# Tracing a nanobody interface on a PIN domain nuclease

The target was a PIN domain nuclease from the DPANN group.

Target sequence: MGKDICLDTDSIIEYLKGRNAALKKLLLDGTEVYTTSISAFELRLRETNIEEVEAFLKDIKILPFDDISSKIASNTFKELKKKGNPIELKDFFIASIAIKNNCKLLTNNKKHFERVGELELA

Starting nanobody, numbered sequentially along its chain: QVQLVESGGGLVRPGGSLRLSCAASGSISSIIYMGWYRQAPGKQRELVARIYENDQIYYADSVKGRFTISRDNAKNAVYLQMNSLKPEDTAVYYCNALRYKEPDPQYWGQGTQVTVSS

Modelled complex:
């Protein structure tokens, strides 16, 4: 029994380029996957291949950055800043959404996200 | 310093019921969520149920329809009604709270044992 998986932006990009075997396996195994409104925004900034992005996003659930997520993100930001381990703001938003929804985050940037104590990585 | 204290664990036969309680030992404010985790021997701790400040509720798939989380804001307490218990529910159950607070926002209880045996 697995926990739900949440994808960061780079994991989706690498998958669409055929370079994410881990995600390919999860999808073939029927694992339910999510992404965030933050990643959806980043993907939709593309000038080309937007049709491929929208096709992918249609097949998964997009988790919102809501008020509860903002409180979680601010707690995490302040905690890491106090420890001298800041990460980029967008990463706090992504992490907070995953934490709120009890998801494991699938990311190629584990060094950044491992600093977030409440976040579980896939 | 605030502590979460669980009670209500015990031994029960399959199909039975237990009600877990968790109360804060001090005054806490600005709770984002409270909930219950469990850890069976040799397994990772897993979230069972969570209730958020806006009354949104999460249940793990394995307990949906059998467990009900509730809270009493006046007492800063959370409860877990566990019905139709199965041997697979055997675990130490931990109360957990997250508050909107700069230092040490996570609070954990010491756990209460639930054993379901035939």
């Amino acid at each position: 029994m697995g926990k739900d998986i949440c994808l960061d932006t780079d994991s989706i990009i690498e998958y669409l380029k055929g370079r994410n075997a881990a995600l390919k396996k999860l999808l073939l195994d029927g694992t339910e996957v999510y992404t965030t409104s933050i990643s959806a925004f980043e993907l939709r900034l593309r000038e080309t291949n937007i049709e491929e992005v929208e096709a992918f996003l249609k097949d998964i659930k997009i988790l919102p950055f809501d008020d509860i997520s903002s409180k979680i993100a601010s707690n995490t930001f302040k905690e890491l800043k106090k420890k001298g381990n800041p990460i980029e703001l967008k990463d706090f938003f992504i992490a907070s959404i995953a934490i709120k929804n009890n998801c494991k985050l699938l990311t190629n940037n584990k060094k950044h996200f491992e600093r977030v104590g409440e976040l579980e990585l896939a | 310093q605030v502590q979460l204290v669980e009670s209500g664990g015990g031994l029960v036969r399959p199909g039975g019921s237990l009600r877990l309680s968790c109360a804060a030992s001090g005054s806490i404010s600005s709770i984002i969520y409270m909930g219950w985790y469990r850890q069976a021997p040799g397994k990772q701790r897993e979230l069972v149920a969570r209730i958020y400040e806006n009354d949104q509720i999460y249940y793990a798939d394995s307990v949906k329809g059998r467990f009900t989380i509730s809270r009493d804001n006046a007492k800063n307490a959370v409860y877990l009604q566990m019905n139709s218990l199965k041997p697979e529910d055997t675990a130490v159950y931990y109360c957990n709270a997250l508050r909107y607070k700069e230092p040490d926002p996570q609070y954990w209880g010491q756990g209460t044992q639930v054993t379901v045996s035939s």

Every structure here, like every gain or loss in binding, was computed rather than measured.

## Mutant 1

When proline in place of Ile32 and glycine in place of Tyr100 were introduced into the starting nanobody, predicted binding declined sharply. Ile32, in CDR1, had rested against the target's helical Lys71 and Ile72, and Tyr100, in CDR3, against the same lysine. The mutant could not be placed reliably on the target. Lost packing or altered loop shape could have been responsible, since proline constrains a backbone and glycine loosens it. The starting design remained the running best.

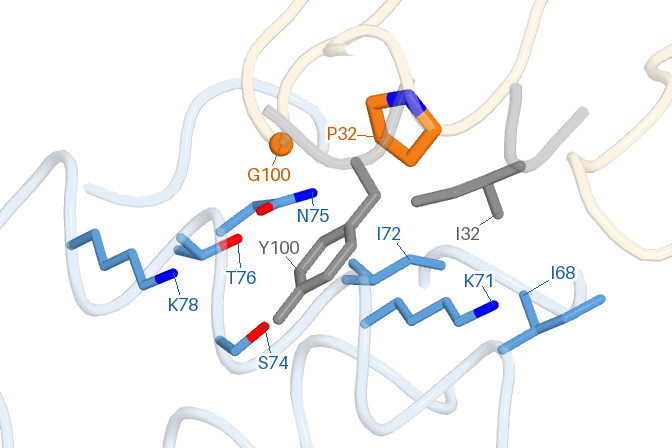
Proline in place of Ile32 and glycine in place of Tyr100 near target Lys71, Ile72 and Asn75, with old side chains gray, new ones orange and target residues blue. The close-ups each come from a single predicted structure, whose polar contacts are dashed; only those that persist from model to model count as bonds in the text.

## Mutant 2

Tryptophan in place of Glu53 with lysine in place of Arg99 was predicted to reduce affinity greatly compared with the running best. Glu53, in CDR2, had lain against target Ile68 and Lys71 and formed a salt bridge with the lysine, while Arg99, in CDR3, had hydrogen-bonded through its backbone to target Asn75. No dependable complex emerged. Lysine can offer the same backbone bond, so I suspected the bulky, uncharged tryptophan, although the pair could not settle that.

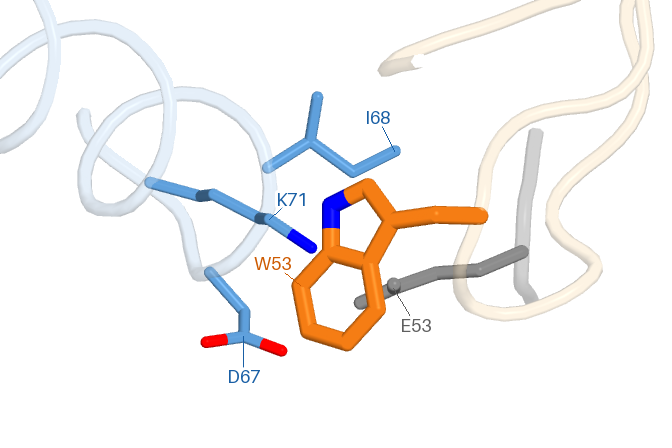
Tryptophan in place of Glu53, beside target Asp67, Ile68 and Lys71.

## Mutant 3

The mutant with aspartate in place of Glu53 underperformed the running best in predicted binding. It kept the charge, yet its position on the target was uncertain. Aspartate is one methylene shorter, and glutamate's length may have helped it lie along target Ile68 while pairing with Lys71.

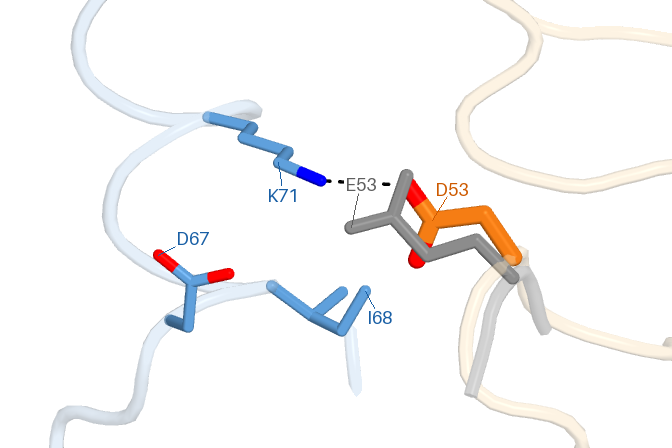
Aspartate in place of Glu53, with target Asp67, Ile68 and Lys71.

## Mutant 4

Introducing tyrosine in place of Leu98 and glycine in place of Asp104 raised computed binding. Within CDR3, the tyrosine kept leucine's contact with target Ile72 and also reached Asn75, both touching it and forming a hydrogen bond. Position 104 had no persistent target contact before or after. Elsewhere, binder Glu53 lost its packing against target Lys71, and binder Tyr58 its hydrogen bond to target Asn102.

A ring with a polar tip plausibly suited a helix presenting an isoleucine beside an asparagine, though the glycine could have helped through loop shape. Both mutations were carried forward.

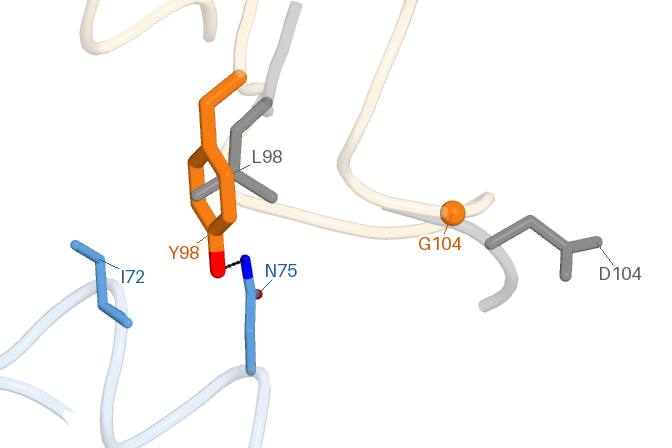
Tyrosine in place of Leu98 and glycine in place of Asp104, with target Ile72 and Asn75.

## Mutant 5

Asparagine in place of Ile32 with isoleucine in place of Tyr100 likely disfavored complex formation, and by a wide predicted margin. Both original residues had leaned on target Lys71, and the mutant found no convincing placement. This was the second poor result from changing these positions together. A polar amide may have been a weak substitute for Ile32 against the lysine's hydrocarbon stem, but the branched isoleucine at 100 could also have fitted badly.

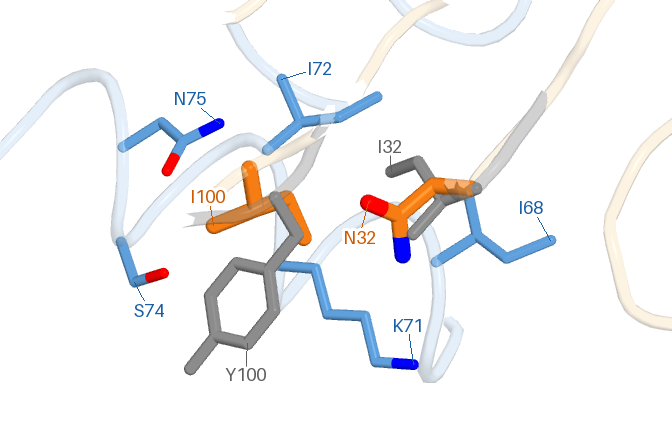
Isoleucine in place of Tyr100 and asparagine in place of Ile32, overlaid on the earlier design's pose near target Lys71, Ile72 and Asn75.

## Mutant 6

When phenylalanine in place of Glu53 and threonine in place of Tyr58 entered the running best, modelled binding fell steeply. Glu53 had still been paired with target Lys71, whereas Tyr58, also in CDR2, had only grazed target Asn102. The mutant gave no trustworthy structure of the complex. Removing the acid should have eased any repulsion from nearby target Asp67, but it also gave up the salt bridge, which seemed a likelier cost than the change at 58.

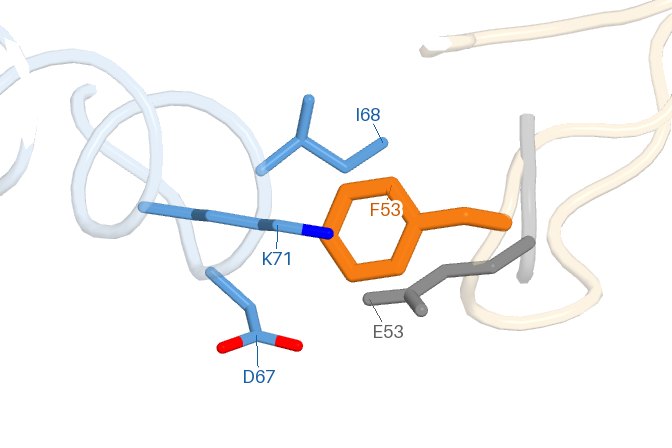
Phenylalanine in place of Glu53, beside target Asp67, Ile68 and Lys71.

## Mutant 7

Glutamate in place of Tyr33 was predicted to leave affinity far below that of the running best. This CDR1 tyrosine had made only glancing contact with target Ile72, yet the mutant had no well-defined binding mode. So light a contact did not explain the loss. Perhaps a charge was poorly tolerated beside the target's isoleucines, or the ring had supported the binder's own loops.

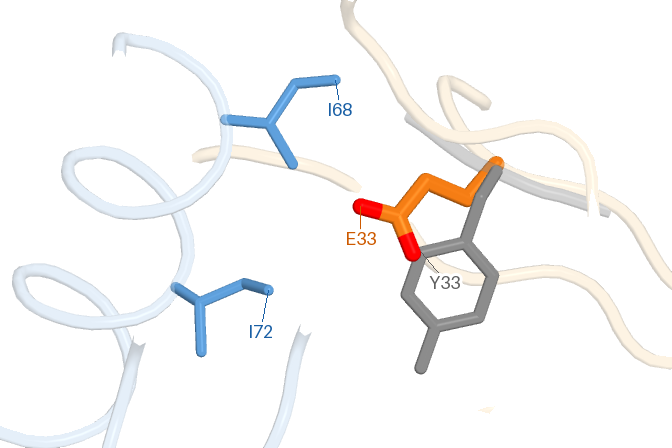
Glutamate in place of Tyr33, superimposed on the earlier design's pose with target Ile68 and Ile72.

## Mutant 8

The mutant carrying proline in place of Arg50 fell far short of the running best in computed binding. Arg50, in CDR2, had hydrogen-bonded to the backbone of target Lys100, and no reliable complex was obtained without it. Proline cannot donate that bond and may also have distorted the binder's strand, so the loss need not have reflected the contact alone.

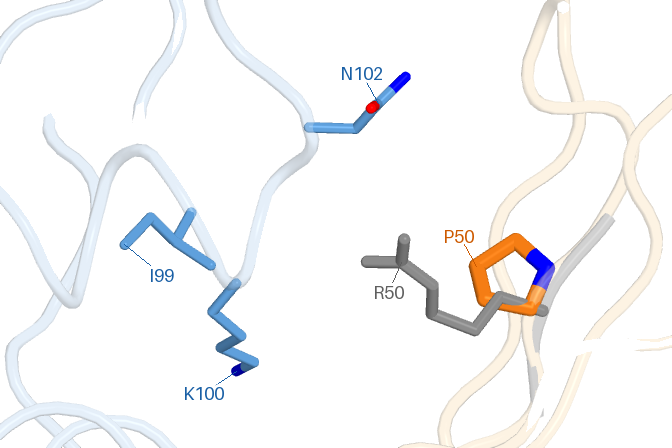
Proline in place of Arg50, laid onto the earlier design's pose near target Ile99, Lys100 and Asn102.

## Mutant 9

Introducing tyrosine in place of Arg50 and arginine in place of Glu53 lowered predicted binding severely. The pair removed both the arginine that bonded to the backbone of target Lys100 and the acid that paired with target Lys71, and the binder's placement became uncertain. A positive charge facing Lys71 was probably unfavorable, though its share could not be separated from that of the tyrosine.

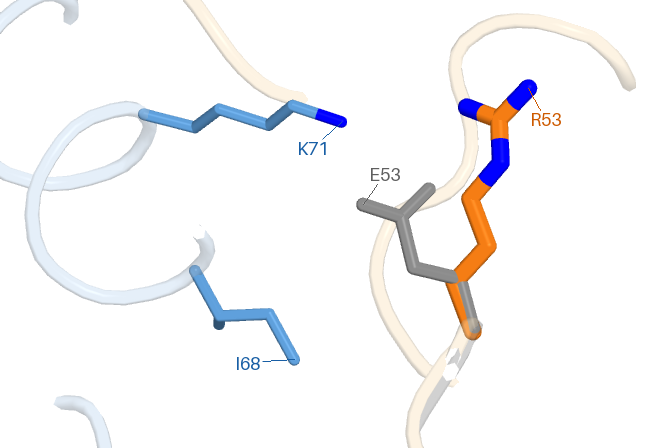
Arginine in place of Glu53, overlaid on the earlier design's pose with target Ile68 and Lys71.

## Mutant 10

Phenylalanine in place of Tyr52 with glutamate in place of Gln56 was predicted to favor complex formation. At 52, in CDR2, the ring stayed against target Ile68 and Lys100 while giving up tyrosine's hydrogen bond to the Lys100 backbone. At 56, a hydrogen bond to that lysine became a salt bridge, despite the like charge of target Asp66 nearby. Binder Arg50 shifted its bond from the backbone of target Lys100 to that of Ile99, and binder Tyr58 regained its packing and hydrogen bond with target Asn102.

A ring against the lysine and an acid near its charged tip made chemical sense, though neither mutation was tested alone. Both joined the running best.

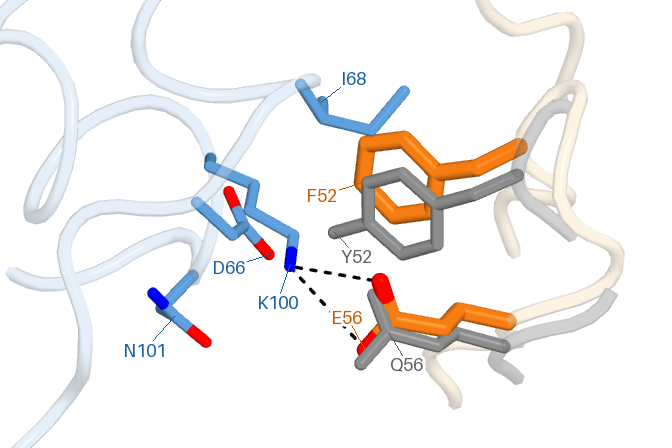
Phenylalanine in place of Tyr52 and glutamate in place of Gln56, with target Asp66, Ile68 and Lys100.

## Mutant 11

When aspartate in place of Glu53 and serine in place of Glu102 were introduced, predicted binding declined. Asp53 kept the salt bridge to target Lys71 and no longer sat close to Asp67, but it lost contact with Ile68. In CDR3, Glu102 had formed a salt bridge with target Lys82, whereas serine merely brushed that residue and target Asn75, Lys78 and Glu79. New contacts from binder Asn54 to target Ile68 and binder Tyr98 to target Glu118 apparently did not compensate. Either mutation could have contributed, and neither was kept.

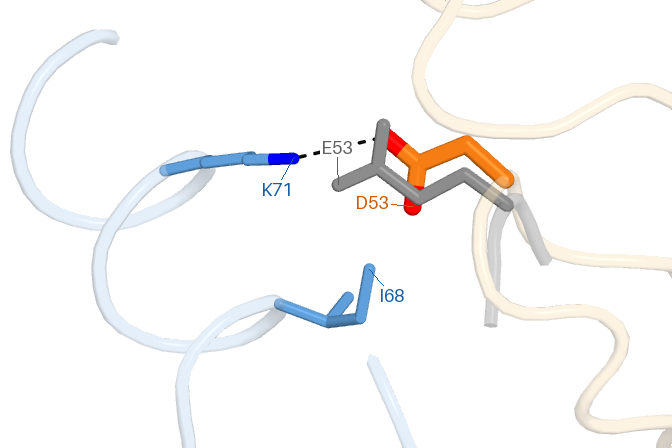
Aspartate in place of Glu53, beside target Ile68 and Lys71.

## Mutant 12

Serine in place of Tyr100, compared with the running best, was predicted to reduce affinity. The tyrosine had rested on target Lys71, while the serine only skimmed target Asn75, and binder Arg99 lost its backbone bond to that asparagine. Binder Ile32 and Asn54 gained contact with target Ile68, as did binder Glu53 with Lys71. The decline despite those gains suggested that position 100 needed enough nonpolar bulk to reach the lysine.

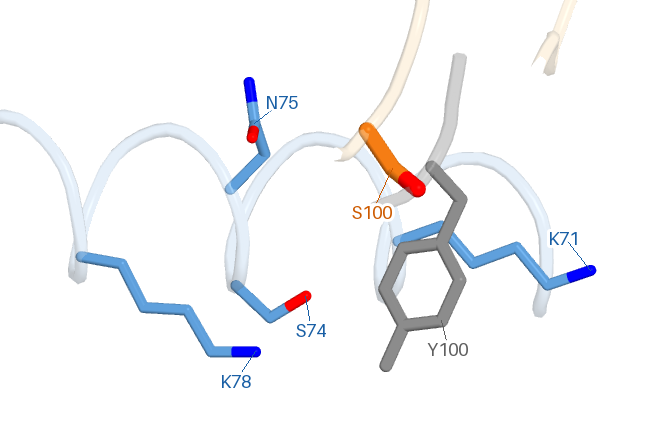
Serine in place of Tyr100, with target Lys71, Ser74, Asn75 and Lys78.

## Mutant 13

The mutant with aspartate in place of Glu53, now alone on the current background, underperformed the running best in modelled binding. As in mutant 11, the bridge to target Lys71 survived, the residue's contact with target Ile68 disappeared, and binder Asn54 and Tyr98 picked up target Ile68 and Glu118 respectively. Shortening the acid was therefore enough to cause a decline, even with the charge clear of target Asp67. I inferred that glutamate contributed packing as well as charge.

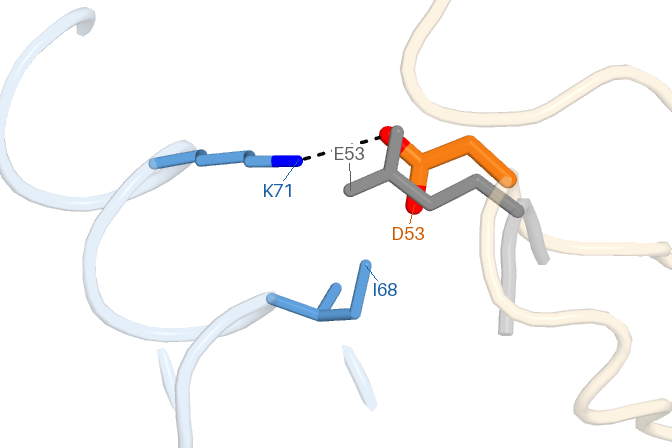
Aspartate in place of Glu53, shown with target Ile68 and Lys71.

## Mutant 14

Introducing leucine in place of Tyr58 raised predicted binding. The tyrosine had touched and hydrogen-bonded to Asn102 in a target loop, whereas leucine settled against the adjacent helical Asn101. Binder Arg50 now bonded to the backbone of target Lys100 as well as Ile99, and binder Asn54 met target Ile68. The smaller side chain may have let CDR2 seat better as a whole, outweighing the lost hydrogen bond. This mutant became the running best.

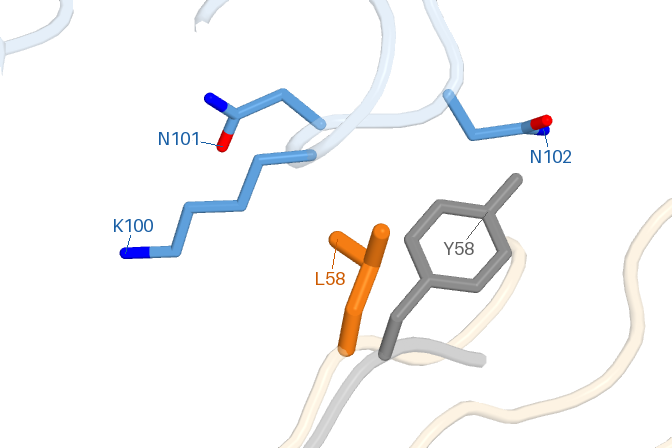
Leucine in place of Tyr58, near target Lys100, Asn101 and Asn102.

## Mutant 15

Leucine in place of Tyr100 with glycine in place of Lys101 likely favored complex formation, according to the prediction. Leu100 kept the contact with target Lys71 and extended it to Asn75, and Gly101 preserved the backbone hydrogen bond to Asn75, which required no side chain. Binder Arg99 lost its own backbone bond there, but binder Ile32 regained target Ile72 and binder Pro105 came against target Glu118.

Position 100 evidently did not have to be aromatic. The gain could have come from leucine's fit, glycine's flexibility or the removal of a positive charge near a lysine-rich helix. Both mutations were carried forward.

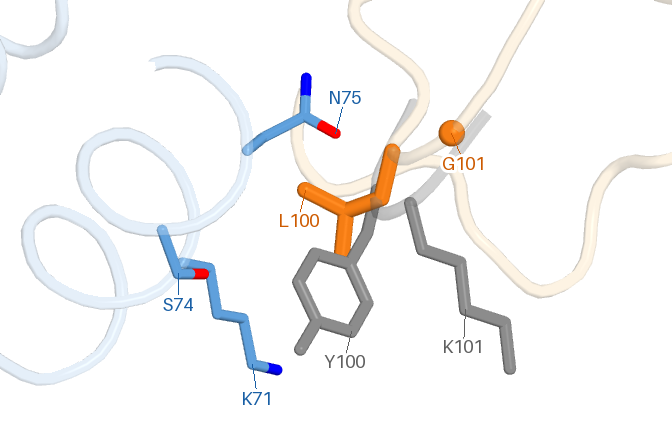
Leucine in place of Tyr100 and glycine in place of Lys101, with target Lys71, Ser74 and Asn75.

## Mutant 16

When glutamate in place of Phe52 and tyrosine in place of Gln106 were introduced into the running best, computed binding dropped markedly. Phe52 had lain against target Ile68 and Lys100, while Gln106, in CDR3, had scarcely reached target Glu118. The mutant adopted no reliable orientation on the target. Trading a well-packed ring for a charge seemed the more probable cause, although the tyrosine could not be cleared.

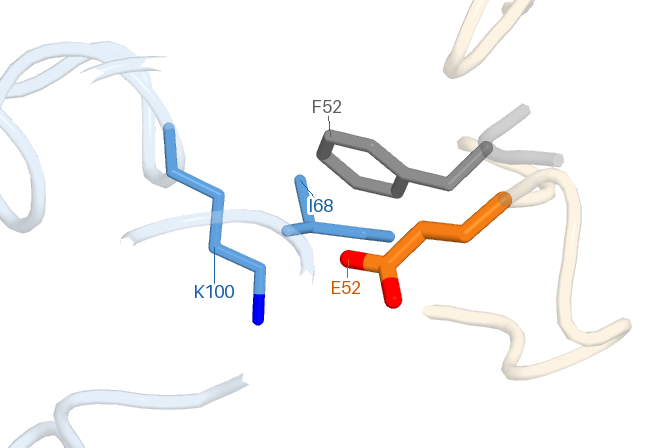
Glutamate in place of Phe52, beside target Ile68 and Lys100.

## Mutant 17

Tryptophan in place of Tyr33 with aspartate in place of Phe52 was predicted to reduce affinity greatly relative to the running best. Trp33 pressed against target Ile72, Ile99 and Lys100, where tyrosine had only grazed the isoleucines. Asp52 still touched target Ile68 but lost Lys100. In addition, binder Ile32 came away from target Lys71, binder Glu53 from target Ile68, and binder Arg50 from the backbone of target Ile99.

An acid at 52 had again accompanied a large loss, consistent with a need for nonpolar surface there, though the bulky tryptophan might also have displaced its neighbors. Neither mutation was retained.

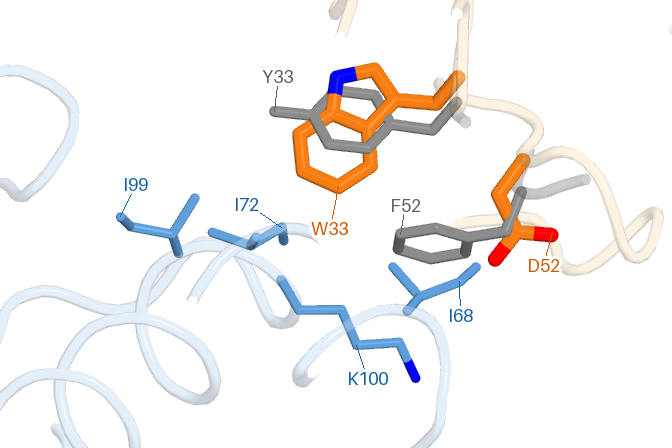
Tryptophan in place of Tyr33 and aspartate in place of Phe52, with target Ile68, Ile72, Ile99 and Lys100.

## The final design

Mutant 15 was the best overall, with a confidently modelled interface and far better predicted binding than the start. In CDR2 it carried phenylalanine in place of Tyr52, glutamate in place of Gln56 and leucine in place of Tyr58. In CDR3 it had tyrosine in place of Leu98, leucine in place of Tyr100, and glycine in place of both Lys101 and Asp104.

Final sequence: QVQLVESGGGLVRPGGSLRLSCAASGSISSIIYMGWYRQAPGKQRELVARIFENDEILYADSVKGRFTISRDNAKNAVYLQMNSLKPEDTAVYYCNAYRLGEPGPQYWGQGTQVTVSS

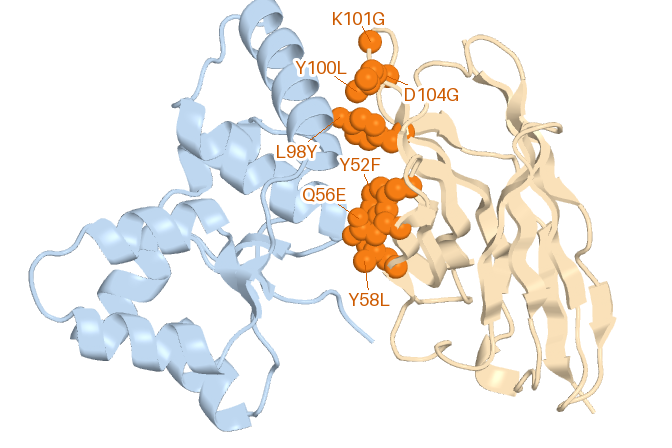
The whole final complex, with the target pale blue, the binder pale orange and side chains that differ from the start as orange spheres.

## What the target wanted from a binder

The predictions favored nonpolar side chains against the target's helices: binder Ile32 on Lys71 and Ile72, binder Phe52 on Ile68 and Lys100, and binder Leu100 on Lys71 and Asn75. Leucine at 58, against target Asn101, was the only gain traced to a single mutation.

Around that packing, they favored acids facing the target's lysines, with binder Glu53 paired to Lys71, Glu56 to Lys100 and Glu102 to Lys82. The evidence was firmest at 53, where even aspartate fell short. The preferred hydrogen bonds ran from binder Arg50 to the backbone of target Ile99 and Lys100, and from binder Tyr98 and the Gly101 backbone to target Asn75.

On the binder, single mutations argued against an acid at 33, proline at 50, a shorter acid at 53 and serine at 100. With less certainty, because the mutations came in pairs, the predictions also disfavored proline or asparagine at 32, acids at 52, and aromatic or positive residues at 53. Negative charge appeared useful where it met a target lysine while leaving the neighboring nonpolar packing in place.